# Fitting a minibinder to a single-stranded DNA-binding protein

A methionine lies on the target's strands, flanked by greasy and charged side chains, with a polar loop nearby. It belongs to a single-stranded DNA-binding protein from Eubacteriales, faced here by a helical minibinder of 72 residues. All structures and effects come from a prediction model and may not reflect real binding.

Target: MNAVCLIGRITRDLELRYSQSNVAMCKFSVAVNRKTKEKEADFINCIAFGKTAEFVNSYFGKGRAIAITGRIQTGSYINKEGNKIYTTDVICDSVDFADSKRESGQTQQAPQAQEIPNDSIYNLGEDDEDLPF

Starting binder: SDIFLEVEEMLENGNEEEAKQAIRERVQKIRQTYSGDEAKEIIETLMYQMMMIFWDYLDEDFFDFILKLMNQ

The two are predicted to dock like this:
Amino acid sequence: MNAVCLIGRITRDLELRYSQSNVAMCKFSVAVNRKTKEKEADFINCIAFGKTAEFVNSYFGKGRAIAITGRIQTGSYINKEGNKIYTTDVICDSVDFADSKRESGQTQQAPQAQEIPNDSIYNLGEDDEDLPF
Amino acid sequence: SDIFLEVEEMLENGNEEEAKQAIRERVQKIRQTYSGDEAKEIIETLMYQMMMIFWDYLDEDFFDFILKLMNQ
């Protein structure tokens, strides 16, 4: 069984590619705060394909909170200098909004269009306060 | 030897069609060496690595080539 669930904030601009047949691939990095240390985060490389990639590109960006389910993909290769480079990526199966209801509608509409998922699932408590944008 | 070094050199020299051929030959060897389900898993892993390592070369044509190899 290879399954991962994480909630964090996107740390850099999204990187996007399309195939000639219009299949999308989206690369991004997610910072996940550690609970035991101040201002420490794990930086997790994430990759999405197809409709999931399009959803990420349409609704997410640097600093935005995101919830991810997926699997870990590892690899390695030898670079030109003869060094073995190890890679670890999360392949996204699904993504969702992870903002609190108040943050996602910060200065916007009082009657907001309903977010699709239940926002109580995406509340990380105080760890989100360490990544203000 | 190492397919990633071979492909990197070809791509850096502008030899995209040679790079595609080298990848195609490795995939063919995997299909000849391993069973259907095992071969599929190895090929999918290899193709993901190709896309991630050679991201800067991943134009629409090269990406489509990788996807087609995964689905054969």
């Amino acid at each position: 069984m290879n399954a991962v669930c994480l909630i964090g904030r996107i740390t850099r601009d999204l990187e996007l590619r399309y195939s000639q047949s219009n299949v999308a691939m989206c690369k991004f990095s997610v910072a996940v705060n550690r609970k035991t240390k101040e201002k420490e985060a794990d930086f997790i490389n994430c990759i999405a394909f197809g409709k999931t990639a399009e959803f990420v590109n349409s609704y997410f960006g640097k600093g935005r909170a995101i919830a991810i389910t997926g699997r870990i993909q590892t690899g390695s290769y030898i670079n030109k200098e003869g060094n073995k480079i190890y890679t670890t990526d999360v392949i996204c199966d699904s993504v969702d909004f992870a903002d609190s209801k108040r943050e996602s509608g910060q200065t916007q509409q009082a009657p907001q269009a309903q977010e699709i998922p239940n926002d109580s699932i995406y509340n990380l408590g105080e760890d989100d306060e360490d990544l203000p944008f | 030897s190492d397919i990633f070094l071979e492909v990197e050199e070809m791509l850096e020299n502008g030899n995209e069609e040679e790079a595609k051929q080298a990848i195609r030959e490795r995939v063919q060897k995997i299909r000849q060496t391993y069973s259907g389900d095992e071969a599929k898993e190895i090929i999918e892993t290899l193709m993901y690595q190709m896309m991630m390592i050679f991201w800067d070369y991943l134009d629409e044509d090269f990406f489509d080539f990788i996807l087609k190899l995964m689905n054969q």

Each round is compared with the reference, the best design so far. Changed residues always belong to the binder, and the residues they touch to the target.

## Gln49→Leu, Ile53→Arg, Leu58→Ala

Is binding impaired by these changes? No, it is predicted to be preserved, and the reference stays. In helix 3, Leu49 trades a hydrogen bond to the Ser76 backbone for packing on Gly75, while Arg53 takes over isoleucine's contact with Tyr77. In the following loop, Ala58 hydrogen-bonds to Arg17 through its backbone but loses leucine's packing there.

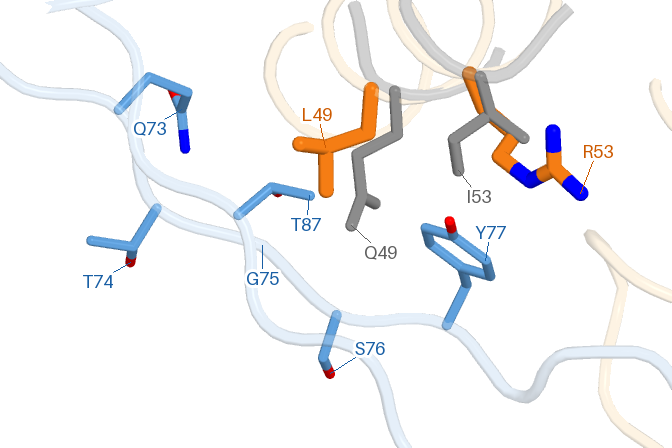
Gln49→Leu and Ile53→Arg near Gly75, Ser76 and Tyr77, with old side chains gray, new ones orange and target residues blue. These views use one predicted model apiece and draw its polar contacts as dashes; the text counts only contacts that most of the models share.

## Leu5→Gln, Trp55→Asp, Asp61→Gln

Should this combination be avoided? Yes, predicted binding drops sharply. Trp55 in helix 3 hydrogen-bonds to Glu15 and spreads across Leu16, Arg17, Met25 and Lys27. Aspartate forms salt bridges with Arg17 and Lys27, but these probably cannot replace a broad ring. Gln5 in helix 1 also loses Asn79 and Lys80, so blame may be shared; position 61 only grazes Gln20 either way.

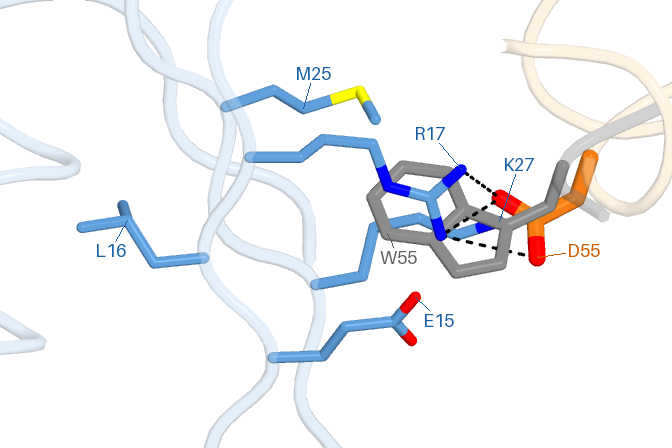
Trp55→Asp beside target Glu15, Arg17, Met25 and Lys27.

## Met52→Gln, Leu58→Phe, Asp61→Glu

Does this variant lose affinity? Yes, a large loss is predicted. Met52 in helix 3 rests on Met25 and Ile47, whereas glutamine hydrogen-bonds to Asp89, plausibly leaving that greasy patch uncovered. Phe58 also gives up packing on Arg17, and Glu61 settles against Gln20.

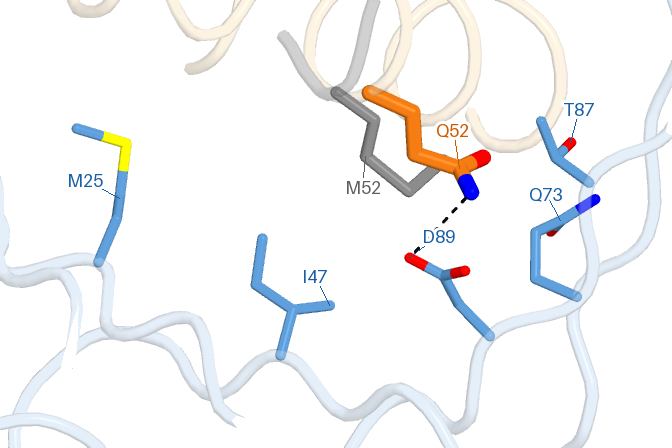
Met52→Gln near target Met25, Ile47 and Asp89.

## Phe63→Leu, Leu67→Val

Is shrinking these helix 4 residues harmful or helpful? Very harmful, the model suggests. Phe63 covers Arg17 to Ser19 and Val23 to Met25, but leucine misses Val23 and Ala24. Val67 still reaches Val23, though two smaller side chains together may underfill this surface.

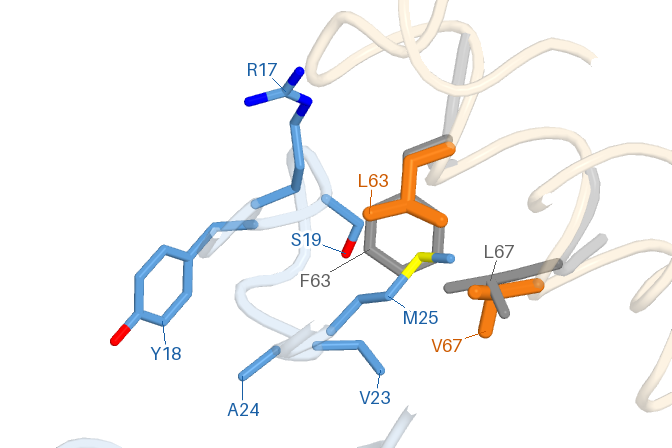
Phe63→Leu and Leu67→Val against target Arg17, Val23, Ala24 and Met25.

## Glu44→Arg, Leu58→Ala

Is binding impaired by this pair? No, it is expected to hold, leaving the reference unchanged. Glu44 in helix 3 has no lasting contact. Arginine reaches Gln73 with a hydrogen bond and touches Phe133, but sits near positively charged Arg71. That repulsion, and Ala58's departure from Arg17, may offset any gain.

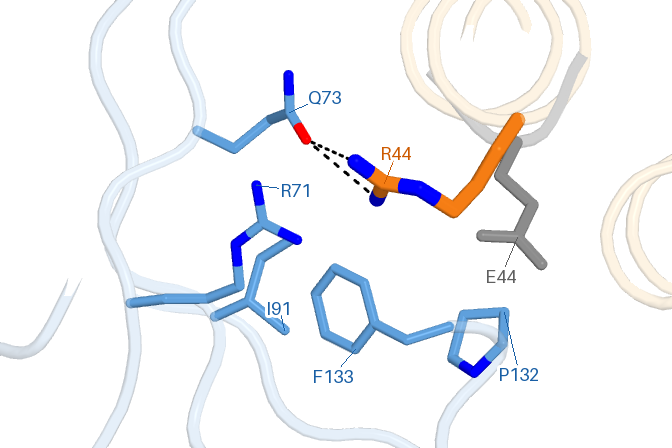
Glu44→Arg near target Arg71, Gln73 and Phe133.

## Gln49→Leu, Ile53→Arg

Should these two changes be avoided? No, they boost predicted binding, and the variant becomes the reference. Leu49 again packs on Gly75 and Arg53 on Tyr77, where a positive charge can suit an aromatic ring. Only the retained Leu58 distinguishes this from the first round, suggesting that alanine there masks the pair's benefit.

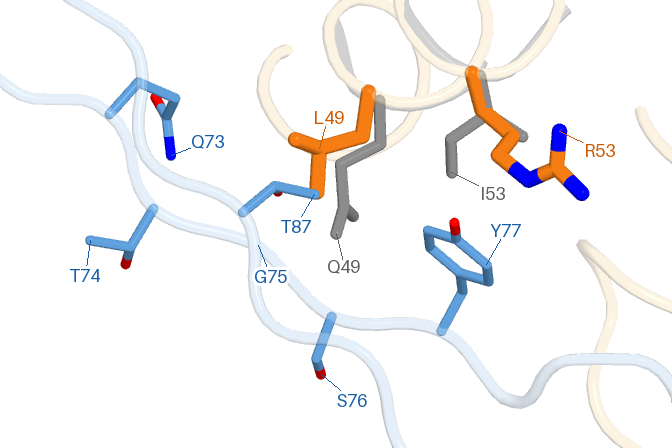
Gln49→Leu and Ile53→Arg beside target Gly75, Ser76 and Tyr77.

## Phe63→Tyr, Asp64→His

Does this variant lose affinity? Yes, the predicted loss is severe, and the model cannot place the binder reliably. In the reference, Asp64 of helix 4 hydrogen-bonds to the side chain and backbone of Ser21. Histidine may fit that loop poorly, or tyrosine's hydroxyl may crowd the site of Phe63.

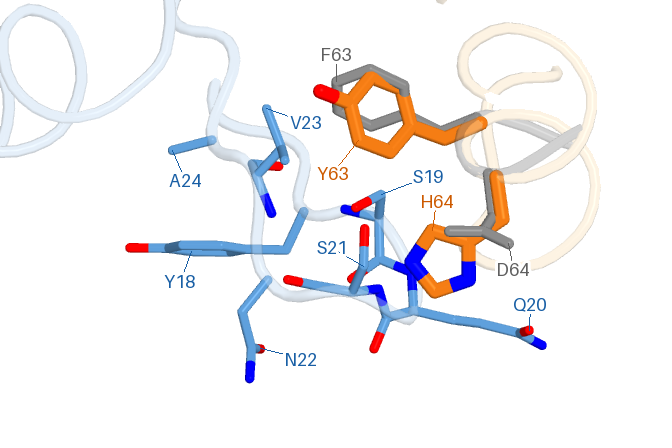
Phe63→Tyr and Asp64→His, laid onto the reference pose near target Ser19, Ser21 and Val23.

## Asp64→His, Leu67→Ala

Is this pair harmful or helpful? Markedly harmful, by prediction, again with no dependable pose. Histidine is common to both rounds, casting suspicion on the loss of Asp64's carboxylate. However, alanine also removes the bulk that Leu67 sets against Val23.

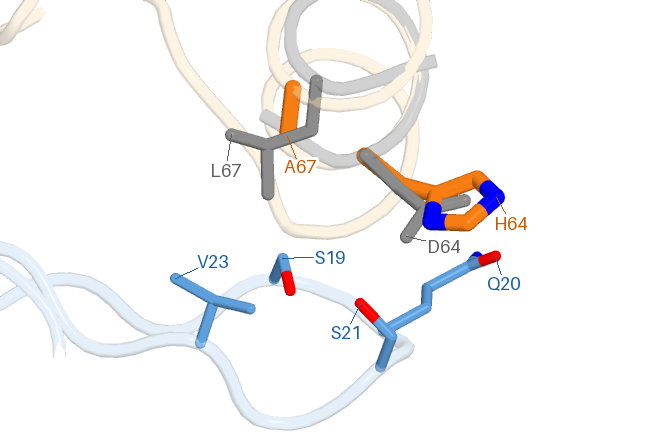
Asp64→His and Leu67→Ala, overlaid on the reference pose beside target Ser21 and Val23.

## Trp55→Phe, Asp59→Lys

Is binding impaired here? No, modelled binding is preserved, and the reference stands. Phenylalanine loses the hydrogen bond to Glu15 but covers the same residues as tryptophan, suggesting that the ring matters more than that bond. The loop residue Asp59 only brushes Tyr18, and lysine makes no lasting contact.

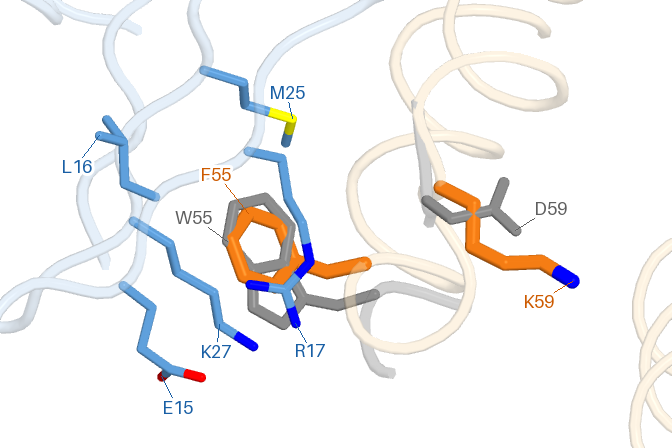
Trp55→Phe and Asp59→Lys, with target Glu15, Arg17, Met25 and Lys27.

## Trp55→Arg, Asp64→Asn

Should these changes be avoided? Yes, expected binding falls steeply, and the binder's placement becomes uncertain. Arginine would replace the ring with a positive charge near Arg17 and Lys27, while asparagine removes the charge facing Ser21. Either could be responsible.

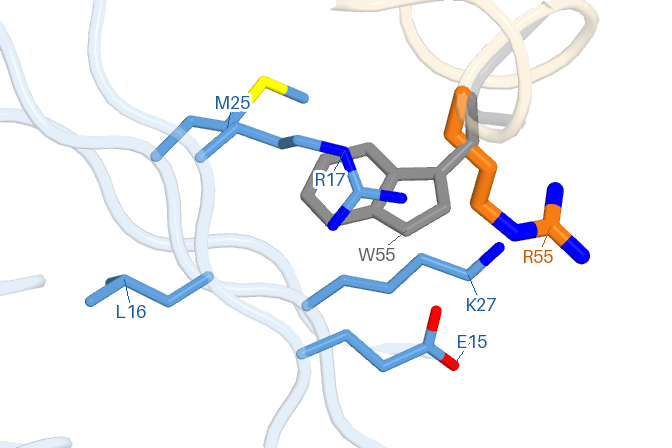
Trp55→Arg, laid onto the reference pose near target Arg17, Met25 and Lys27.

## Leu49→Val, Arg53→Lys, Phe63→Met

Does this variant lose affinity? No, predicted affinity is about the same, so the reference remains. Val49 keeps Gly75 and Lys53 keeps Tyr77. Met63 covers less than phenylalanine but retains Arg17, Ser19 and Met25; its flexible chain may adapt where a branched one cannot.

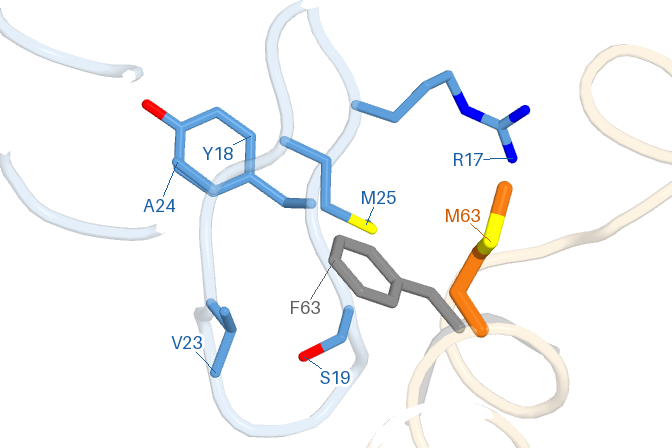
Phe63→Met against target Arg17, Ser19 and Met25.

## Tyr48→Leu, Met51→Ala, Leu58→Trp

Are these changes harmful or helpful? Harmful, according to the model. In helix 3, Leu48 keeps Phe49 and Ile91 but loses tyrosine's packing on Ile47 and Gln73 and its hydrogen bond to Asp89. Ala51 lets go of Met25 and Phe49. The pose shifts, and Trp58's added reach to Tyr18 and Met25 seemingly cannot compensate.

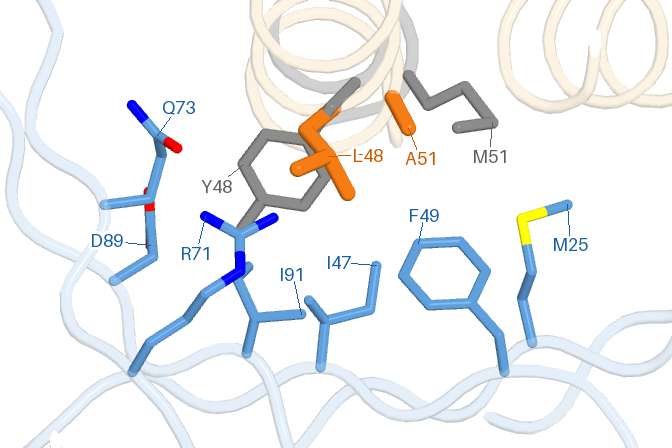
Tyr48→Leu and Met51→Ala near target Met25, Ile47, Phe49 and Asp89.

## Asp2→Leu, Phe63→Trp

Is binding impaired by this pair? Yes, heavily, in the prediction. Tryptophan is larger yet keeps only Ser19 and Met25, suggesting a poor fit. In helix 1, Leu2 also forfeits aspartate's hydrogen bond to the Ile78 backbone, so the cause is not isolated.

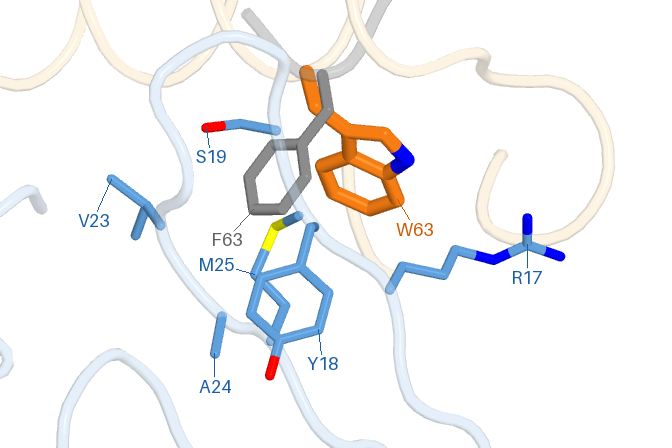
Phe63→Trp near target Arg17, Ser19 and Met25.

## Phe4→Val, Ser35→Gly, Met51→Ile

Should this trio be avoided? No, it raises predicted binding, and all three changes enter the reference. Val4 in helix 1 still touches Tyr77, loop position 35 stays clear of the target, and Ile51 keeps Phe49 while losing Met25. As the pose shifts, binder Thr45 hydrogen-bonds to Gln73, Leu49 moves onto Tyr77 and Trp55 reaches Ile47. This reseating may explain the gain, though no single change can claim it.

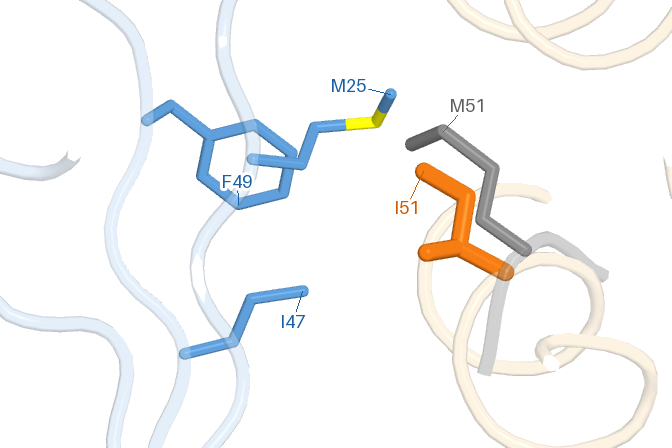
Met51→Ile beside target Met25, Ile47 and Phe49.

## Tyr48→Phe, Leu49→Ile, Asp64→Glu

Does this variant lose affinity? No, computed affinity holds level, and the reference is kept. Glu64 reproduces the hydrogen bonds that aspartate now makes to Ser19 and Ser21, consistent with a preference for a carboxylate. Phe48 adds packing on Ile47 and Asp89, and Ile49 adds Gly75, but binder Thr45 loses its bond to Gln73.

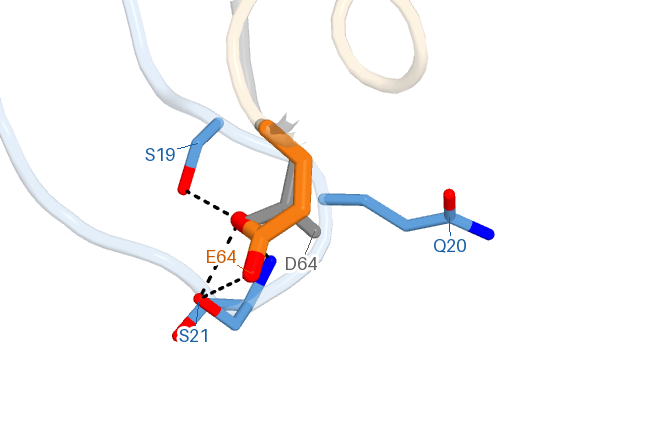
Asp64→Glu at target Ser19, Gln20 and Ser21.

## Leu5→Val, Tyr48→Phe

Is this pair harmful or helpful? Neither, the model suggests, so it is not carried forward. Val5 keeps Lys80 and adds Asn79. Phe48 again broadens its packing while binder Thr45 loses Gln73, perhaps an even trade. Tyrosine's hydroxyl appears dispensable.

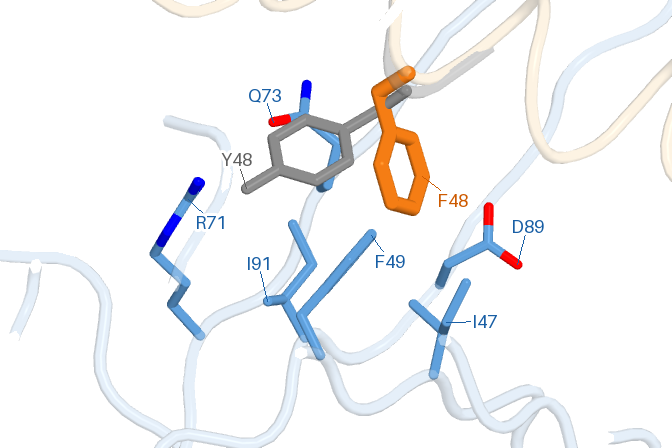
Tyr48→Phe among target Ile47, Phe49, Gln73 and Ile91.

## Asp56→Asn, Phe63→Val

Is binding impaired by these changes? Yes, it is predicted to weaken. Asn56 in helix 3 removes a negative charge close to Glu15, which ought to help. Val63, however, touches Tyr18 in place of Arg17, and its short, branched side chain is the likelier cause.

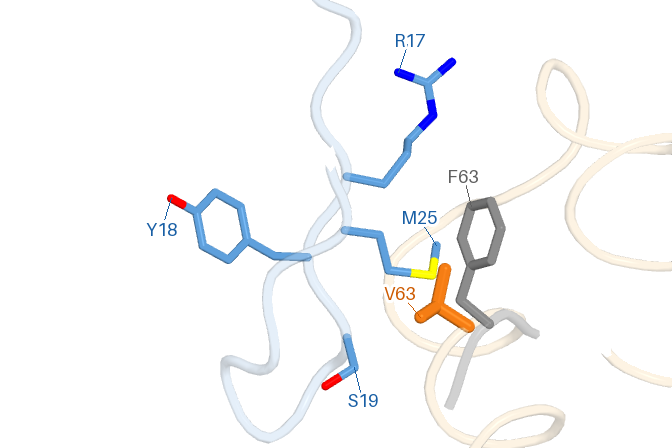
Phe63→Val near target Arg17, Tyr18, Ser19 and Met25.

## What the target wants

The best design carries Phe4→Val, Ser35→Gly, Gln49→Leu, Met51→Ile and Ile53→Arg, and is predicted to bind far better than the start, with a confidently modelled interface.

Final binder: SDIVLEVEEMLENGNEEEAKQAIRERVQKIRQTYGGDEAKEIIETLMYLMIMRFWDYLDEDFFDFILKLMNQ

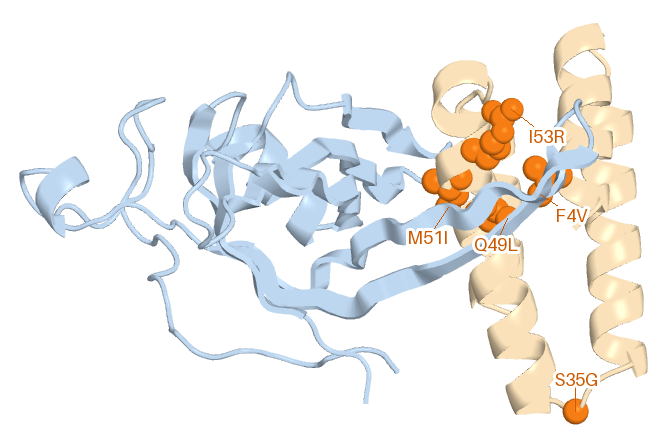
The final complex, with the target pale blue, the binder pale orange and side chains that differ from the start as orange spheres.

The predictions favor hydrophobic cover on the target's strands: an aromatic ring at binder position 55 over Arg17, Met25 and Lys27, and phenylalanine or perhaps methionine at 63. Around target Ile47, Phe49 and Val23, they favor an aromatic at 48 and substantial nonpolar side chains at 51, 52 and 67. Target Tyr77 suits an aliphatic residue at 49 with a long, positive one at 53, and the Ser19 to Ser21 stretch suits aspartate or glutamate at 64.

Since changes come in groups, the warnings are inferences. The predictions argue against charge at 55, glutamine at 52, histidine or asparagine at 64, branched or larger side chains at 63, and trimming the hydrophobic residues at 48, 51 and 67.